Mutating a minibinder against a thioesterase

The binder covers an exposed strand and neighbouring helices on a thioesterase from Alphaproteobacteria.

Target: MSEVDLTDRSVYATWTQDIVRYRDLDPNGHVNNGAINQYFEDGRIHLRDERMVGLDENLLRGFAIKKFTATYHAALSYPATVDIGTVVLRIGNSSFVLGQGVFNNDLCIATADVISVFFDSETGKSKALPDPVRNALVSAEVKK

Starting 83-residue binder: DDDDFDDDDDFDDDDDFGDSELIPRYRGRVGNTEFTLTLRYRYRRNPDGSLTRILIITFEGINIRSSSTLNRIMYRFVMANVQ

The two are predicted to dock like this:
């Protein structure tokens, strides 16, 4: 279990922003969980784009989400923008854990813990993180 | 598994008695990918004494490569089981 408080904006290494769209709302007028999960994905893509510039296309095809746990802390209405923070919580031999938070100003809307595994697409077995990927992840690791 | 992350205790919290309402573990398949989906509720007491229900969704699968697939599964399952 991580000791990192994902509801605290200061823990995050990278940030991106999304605009809440009217089509993101559920029938009760609140941003639906599926839209929030898309905001989480935008944050992961941003981390990759920012820290893994020039890395081989095979990086994208070699990772899979093993486990995704999201906690939806507060409802969000339209109109709004959200800030999406992403940080690397742990780096293993073939896997890593990302922490994420979706914020509307100072309000934490949702947090997530994402475990990803690097694998050989032909055998389906896990394999060690390539050094360039490991180095990029270290650059976004949570500070103590 | 050769992953040197030991997070088995996170996977073993299925027996956690802290949840008030639990939708049982749902197993499904999209294409050749098998997955498990768990919905859990936790209650937080507000300063005024009321309760806020916090939804926790855990998805666990093999070869889930994009959030769009994960979102489609979670949206369909949540809409069928959580209002």
């Amino acid at each position: 279990m991580s000791e990192v408080d994902l509801t605290d904006r200061s823990v995050y290494a990278t940030w991106t922003q999304d605009i809440v769209r009217y089509r993101d709302l559920d029938p009760n007028g609140h941003v639906n969980n599926g839209a929030i999960n898309q905001y989480f994905e935008d944050g992961r893509i941003h981390l990759r784009d920012e820290r893994m510039v020039g890395l081989d296309e095979n990086l994208l095809r070699g990772f899979a989400i093993k486990k995704f746990t999201a906690t939806y802390h507060a409802a969000l209405s339209y109109p709004a923008t959200v800030d999406i923070g992403t940080v690397v919580l742990r780096i293993g031999n073939s896997s890593f854990v990302l922490g994420q938070g979706v914020f509307n100003n100072d309000l934490c809307i949702a947090t997530a813990d994402v475990i990803s595994v690097f694998f050989d697409s032909e055998t389906g077995k896990s394999k060690a993180l390539p050094d360039p990927v490991r180095n990029a992840l270290v650059s976004a690791e949570v500070k103590k | 598994d050769d992953d040197d992350f030991d997070d088995d205790d996170d996977f073993d919290d299925d027996d956690d008695f802290g949840d008030s309402e639990l939708i049982p573990r749902y197993r499904g398949r999209v294409g050749n990918t098998e997955f498990t989906l768990t919905l859990r509720y936790r209650y937080r007491r507000n300063p005024d004494g009321s309760l806020t229900r916090i939804l926790i969704i855990t998805f666990e699968g093999i070869n889930i490569r994009s959030s769009s697939t994960l979102n489609r599964i979670m949206y369909r399952f949540v809409m069928a089981n959580v209002q």

Binder strand 55–61 pairs with target K66–Y72, while a binder helix lies against target E41 and F68. All structures and outcomes here are computed predictions, plausible but never measured. Each candidate mutates the template, the best binder so far, and only an improvement replaces it.

1. Binder L55 rests on target Y72 and hydrogen-bonds to its backbone; I64 bonds likewise to target I65. Would L55->I with I64->G hurt the binder's grip? Result: No, predicted binding holds steady. These contacts all persist, probably because backbone bonds need no particular side chain.

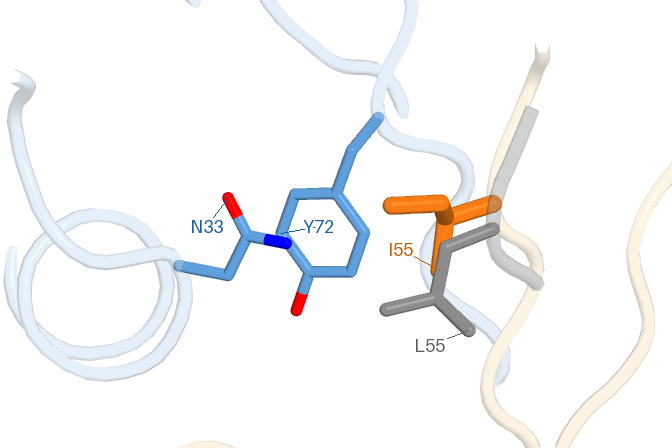
L55->I beside target N33 and Y72, with the old side chain gray, the new orange and target residues blue. Dashes in these pictures mark polar contacts in a single prediction; the discussion ignores those that don't recur across predictions.

2. In a binder loop, F5 touches target S95, while D10 has no lasting partner. Judge F5->Q with D10->Y: does binding drop? Result: No, it is modelled as about equal. The pose shifts and neither new residue settles on the target, suggesting that F5's contact matters little.

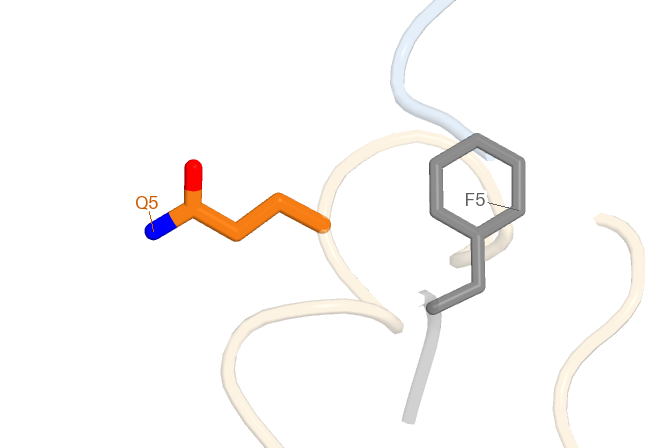
F5->Q, with the old binder overlaid on the new pose and no target residue near enough to draw.

3. Binder I57 pairs with target A70 and leans on Y72; helix residue L70 covers target F68. Does I57->V with L70->Q leave binding better or worse? Result: Far worse, by prediction. No reliable pose emerges. Trimming one hydrophobic side chain and making another polar plausibly undermines packing on both aromatic rings.

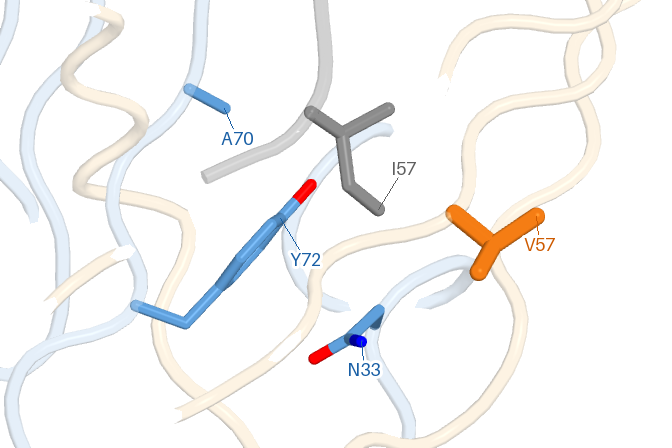
I57->V overlaid on the template's pose, near target N33, A70 and Y72.

4. Binder L55 lies against target Y72; loop residue I62 makes no stable contact. Does L55->I with I62->P lose affinity? Result: No, it gains predicted affinity and becomes the template. I55 keeps leucine's contacts, P62 grazes target I65 and K66, and binder Y75 reaches target N32. Proline may stiffen the loop, though its effect is not isolated.

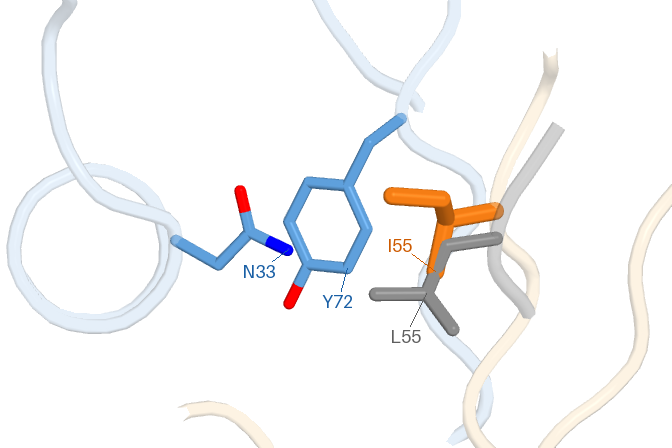
L55->I near target N33 and Y72.

5. Binder R65 touches target F119, S67 meets target E41 and hydrogen-bonds to R44, and Y75 covers target N32 and G34. Would R65->S, S67->K and Y75->N hurt the grip? Result: Yes, predicted binding weakens. S65 still touches F119, but K67 loses the R44 bond and N75 retains only G34. Lysine may sit poorly beside positive R44.

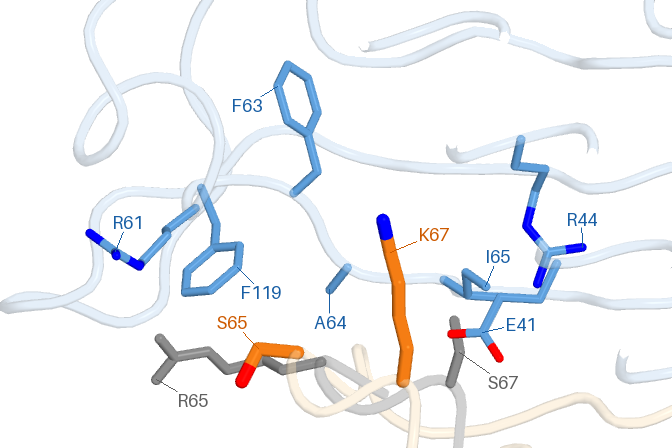
R65->S and S67->K among target E41, R44, I65 and F119.

6. Binder I57 contacts target A70 and Y72, and S67 target E41 and R44; N71 touches target N37 and hydrogen-bonds to E41. Judge I57->E, S67->R and N71->T: does binding drop? Result: Yes, predicted binding drops sharply. The binder cannot be placed with confidence, perhaps because glutamate disrupts hydrophobic packing and arginine repels R44.

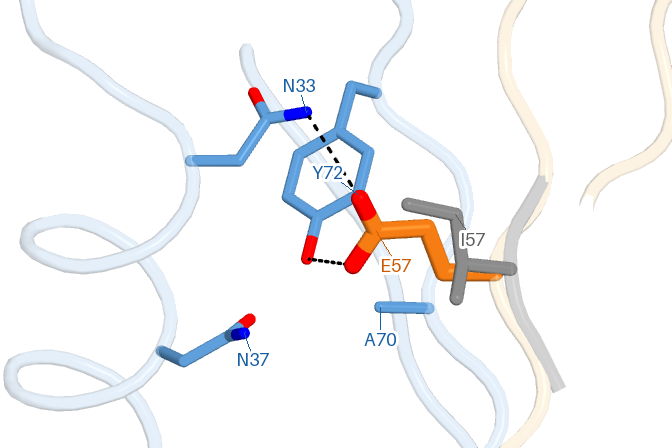
I57->E near target N33, N37, A70 and Y72.

7. Binder I54 brushes target T71–H73, while I55 and I64 pair with target Y72 and I65, respectively. Is binding better or worse with I54->V, I55->L and I64->A? Result: Far worse in the prediction. There is no dependable pose, and the contacts do not explain why such mild changes cost so much.

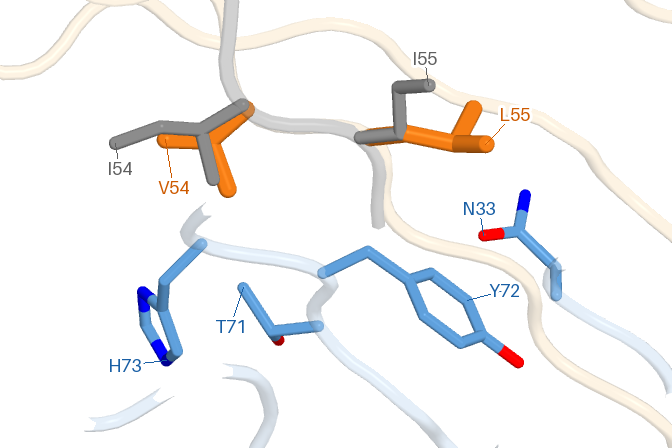
I55->L and I54->V beside target N33, T71, Y72 and H73.

8. Binder I55 and I64 pair with the target strand, and N71 bonds to target E41. Does combining I55->T, I64->P and N71->L lose affinity? Result: Yes, predicted affinity falls. T55 holds target Y72, but the pose shifts and several helix contacts vanish. The bonds from positions 64 and 71 go too, plausibly because proline lacks a backbone NH and leucine a polar side chain.

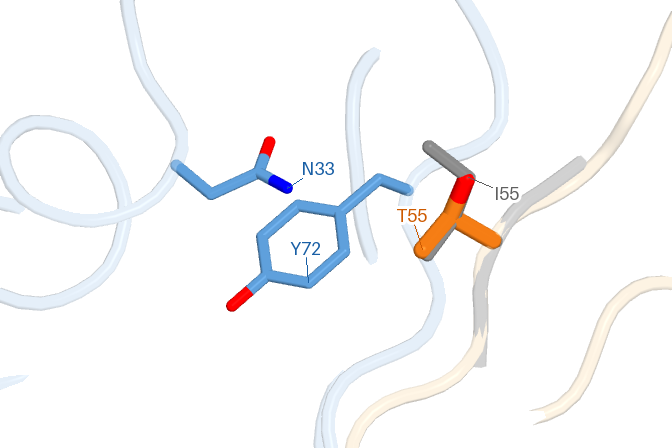
I55->T beside target N33 and Y72.

9. Binder I57 leans on target Y72, and L70 on target I65 and F68. Would I57->T with L70->F loosen the grip? Result: Yes, binding is expected to weaken. Both positions keep their partners and binder F5 and F59 gain contacts, but M74 leaves target F68 and Y75 leaves target N32. The bulkier ring may displace the helix, or threonine may pack less well.

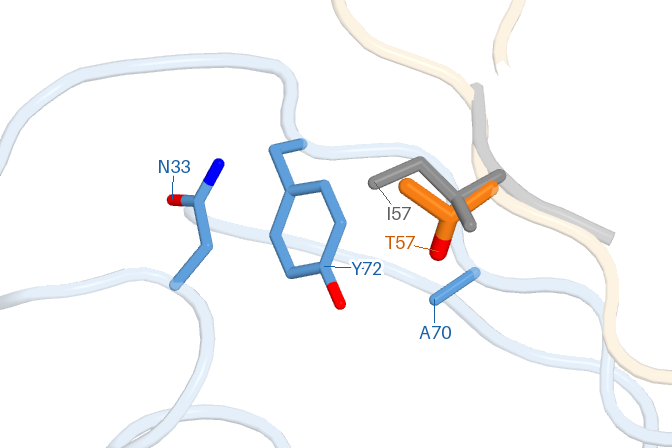
I57->T near target N33, A70 and Y72.

10. Binder I55 sits on target Y72; N71 contacts target N37 and E41. Judge I55->L with N71->D: does binding drop? Result: Yes, computed binding drops. L55 keeps its contacts. D71 touches target N37 and Q38 but brings negative charge near E41, making repulsion a likely cause.

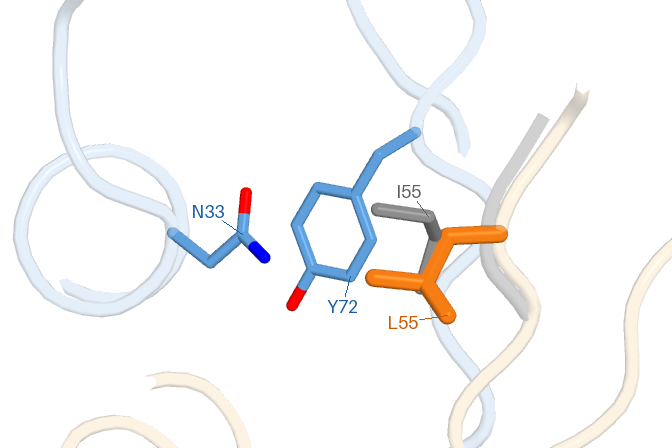
I55->L beside target N33 and Y72.

11. Binder F59 pairs with target F68's backbone; L70 covers target I65 and F68. Does F59->W with L70->W leave binding better or worse? Result: Worse, as modelled. Those contacts survive, yet binder S67, M74 and Y75 each lose some packing. Two tryptophans may be too large for the helix to settle.

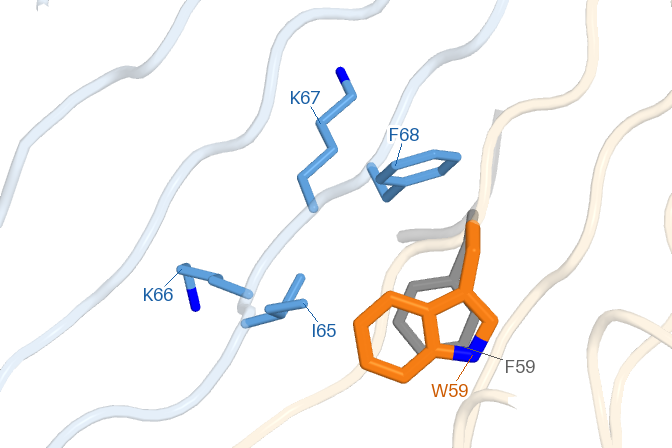
F59->W alongside target I65, K66, K67 and F68.

12. Binder I57 contacts target A70 and Y72; I64 bonds to target I65. Does I57->T with I64->L lose affinity? Result: Yes, predicted affinity is lost. These contacts remain in a shifted pose, where binder F5 meets target R90, G92 and S95. Both threonine candidates fall short, hinting that position 57 prefers a larger, nonpolar side chain.

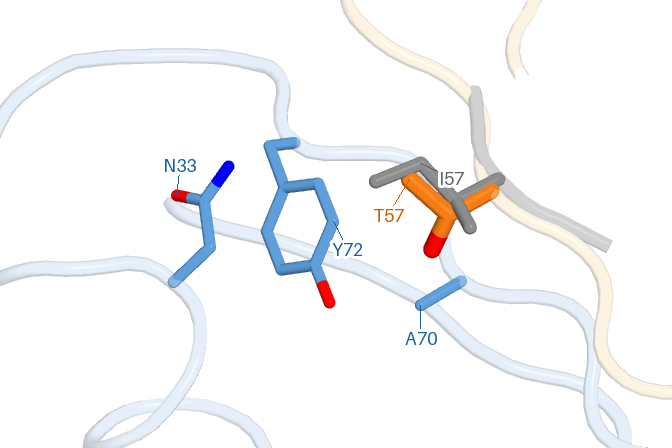
I57->T beside target N33, A70 and Y72.

13. In the binder loop, I64 bonds to target I65 and R65 touches target F119. Would I64->Y with R65->Y hurt the grip? Result: No, predicted binding barely changes. Y64 spreads across target A64, K66, V117, F119 and S126, and Y65 takes over the I65 bond. Binder G61 loses its bond to target K66, possibly offsetting the added packing.

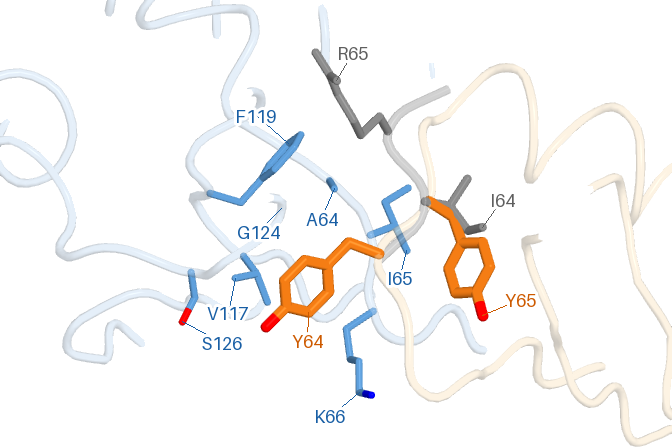
I64->Y and R65->Y among target A64, I65, K66, V117, F119 and S126.

14. Binder loop residue N63 touches target A64; Y75 covers target N32 and G34. Judge N63->W with Y75->H: does binding drop? Result: No, it is predicted to hold. H75 keeps both partners, and W63 adds target K66, V117, F119, K125 and S126. Covering more of this patch apparently offers little.

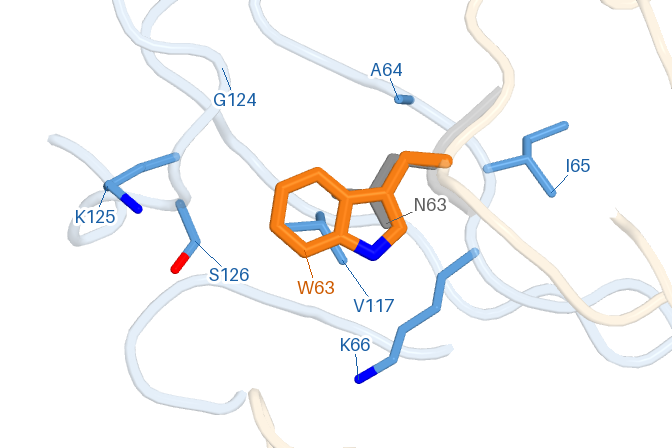
N63->W near target A64, K66, V117, K125 and S126.

15. Binder G61 pairs with target K66, R65 touches target F119, and L70 covers target I65 and F68. Is binding better or worse with G61->A, R65->M and L70->M? Result: Better, by prediction, so all three enter the template. A61 and M70 retain their partners as the pose shifts. M65 takes over the backbone bond to target I65 from binder I64, which now meets target F119. Flexible M70 may fit more snugly, but no mutation can be credited alone.

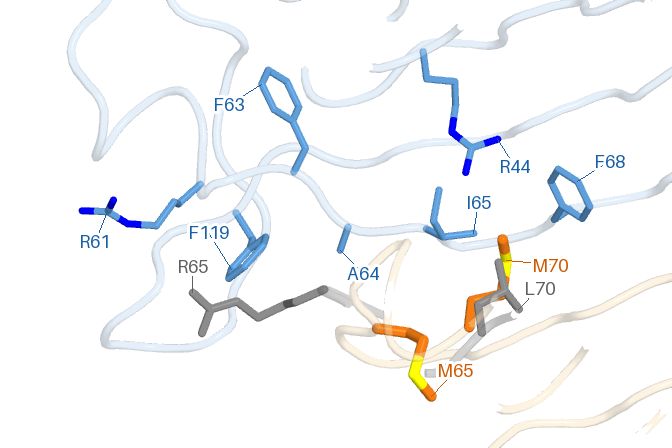
R65->M and L70->M among target R44, I65, F68 and F119.

16. Binder I55 rests on target Y72, and helix residue V78 on target N33 and G34. Does I55->Y with V78->N lose affinity? Result: Yes, modelled affinity declines. Y55 keeps only the backbone bond, while N78 hydrogen-bonds to N33 but leaves G34. The new bond probably cannot repay the lost packing.

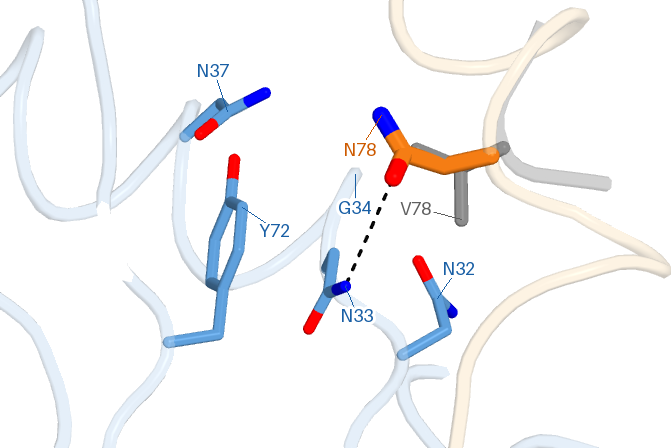
V78->N near target N32, N33, G34, N37 and Y72.

17. In the binder's loops, D15 has no lasting partner, while I64 touches target F119 and G124. Would D15->P with I64->G hurt the grip? Result: No, predicted binding improves, and both mutations are kept. P15 makes no stable contact, G64 only skims target A64–K66, and some contacts vanish, including binder N71's bond to target E41. Contacts do not explain the gain; loop geometry might.

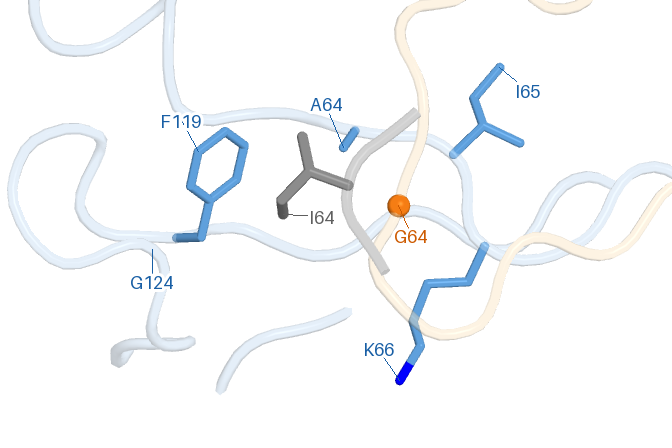
I64->G near target A64, I65, K66, F119 and G124.

Candidate 17 is the best design, with a confidently modelled interface and far better predicted binding than the start. It carries D15->P, L55->I, G61->A, I62->P, I64->G, R65->M and L70->M.

Final binder: DDDDFDDDDDFDDDPDFGDSELIPRYRGRVGNTEFTLTLRYRYRRNPDGSLTRIIIITFEAPNGMSSSTMNRIMYRFVMANVQ

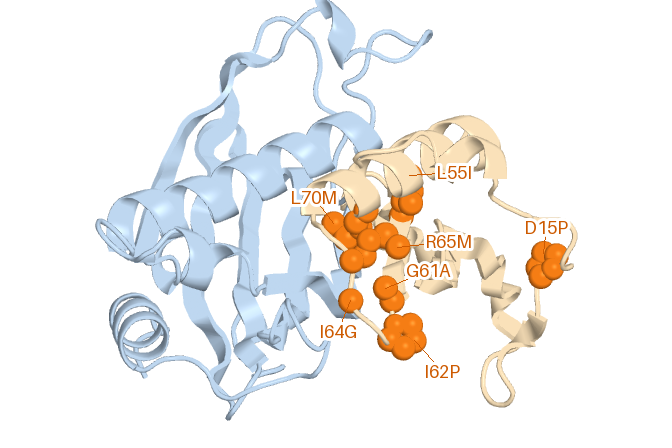
The final complex, with the target pale blue, the binder pale orange and mutated side chains as orange spheres.

What does this target want? The predictions favor a binder that extends its sheet, with positions 55, 57, 59, 61 and 65 bonding to the backbone of target Y72, A70, F68, K66 and I65. Isoleucines at 55 and 57 suit target Y72, while binder T58 hydrogen-bonds to target T69 and E60 forms a salt bridge with target K67. In the helix, they favor flexible, hydrophobic M70 and M74 over target F68, small, polar S67 beside target E41 and R44, neutral N71 against target N37, and nonpolar V78 against target N33.

They disfavor smaller or polar residues at 57, positive charge at 67, aromatic or polar residues at 70, negative charge at 71 and proline at 64, although each was tried only alongside other mutations. Large aromatics at 63–65 add contact without a predicted benefit.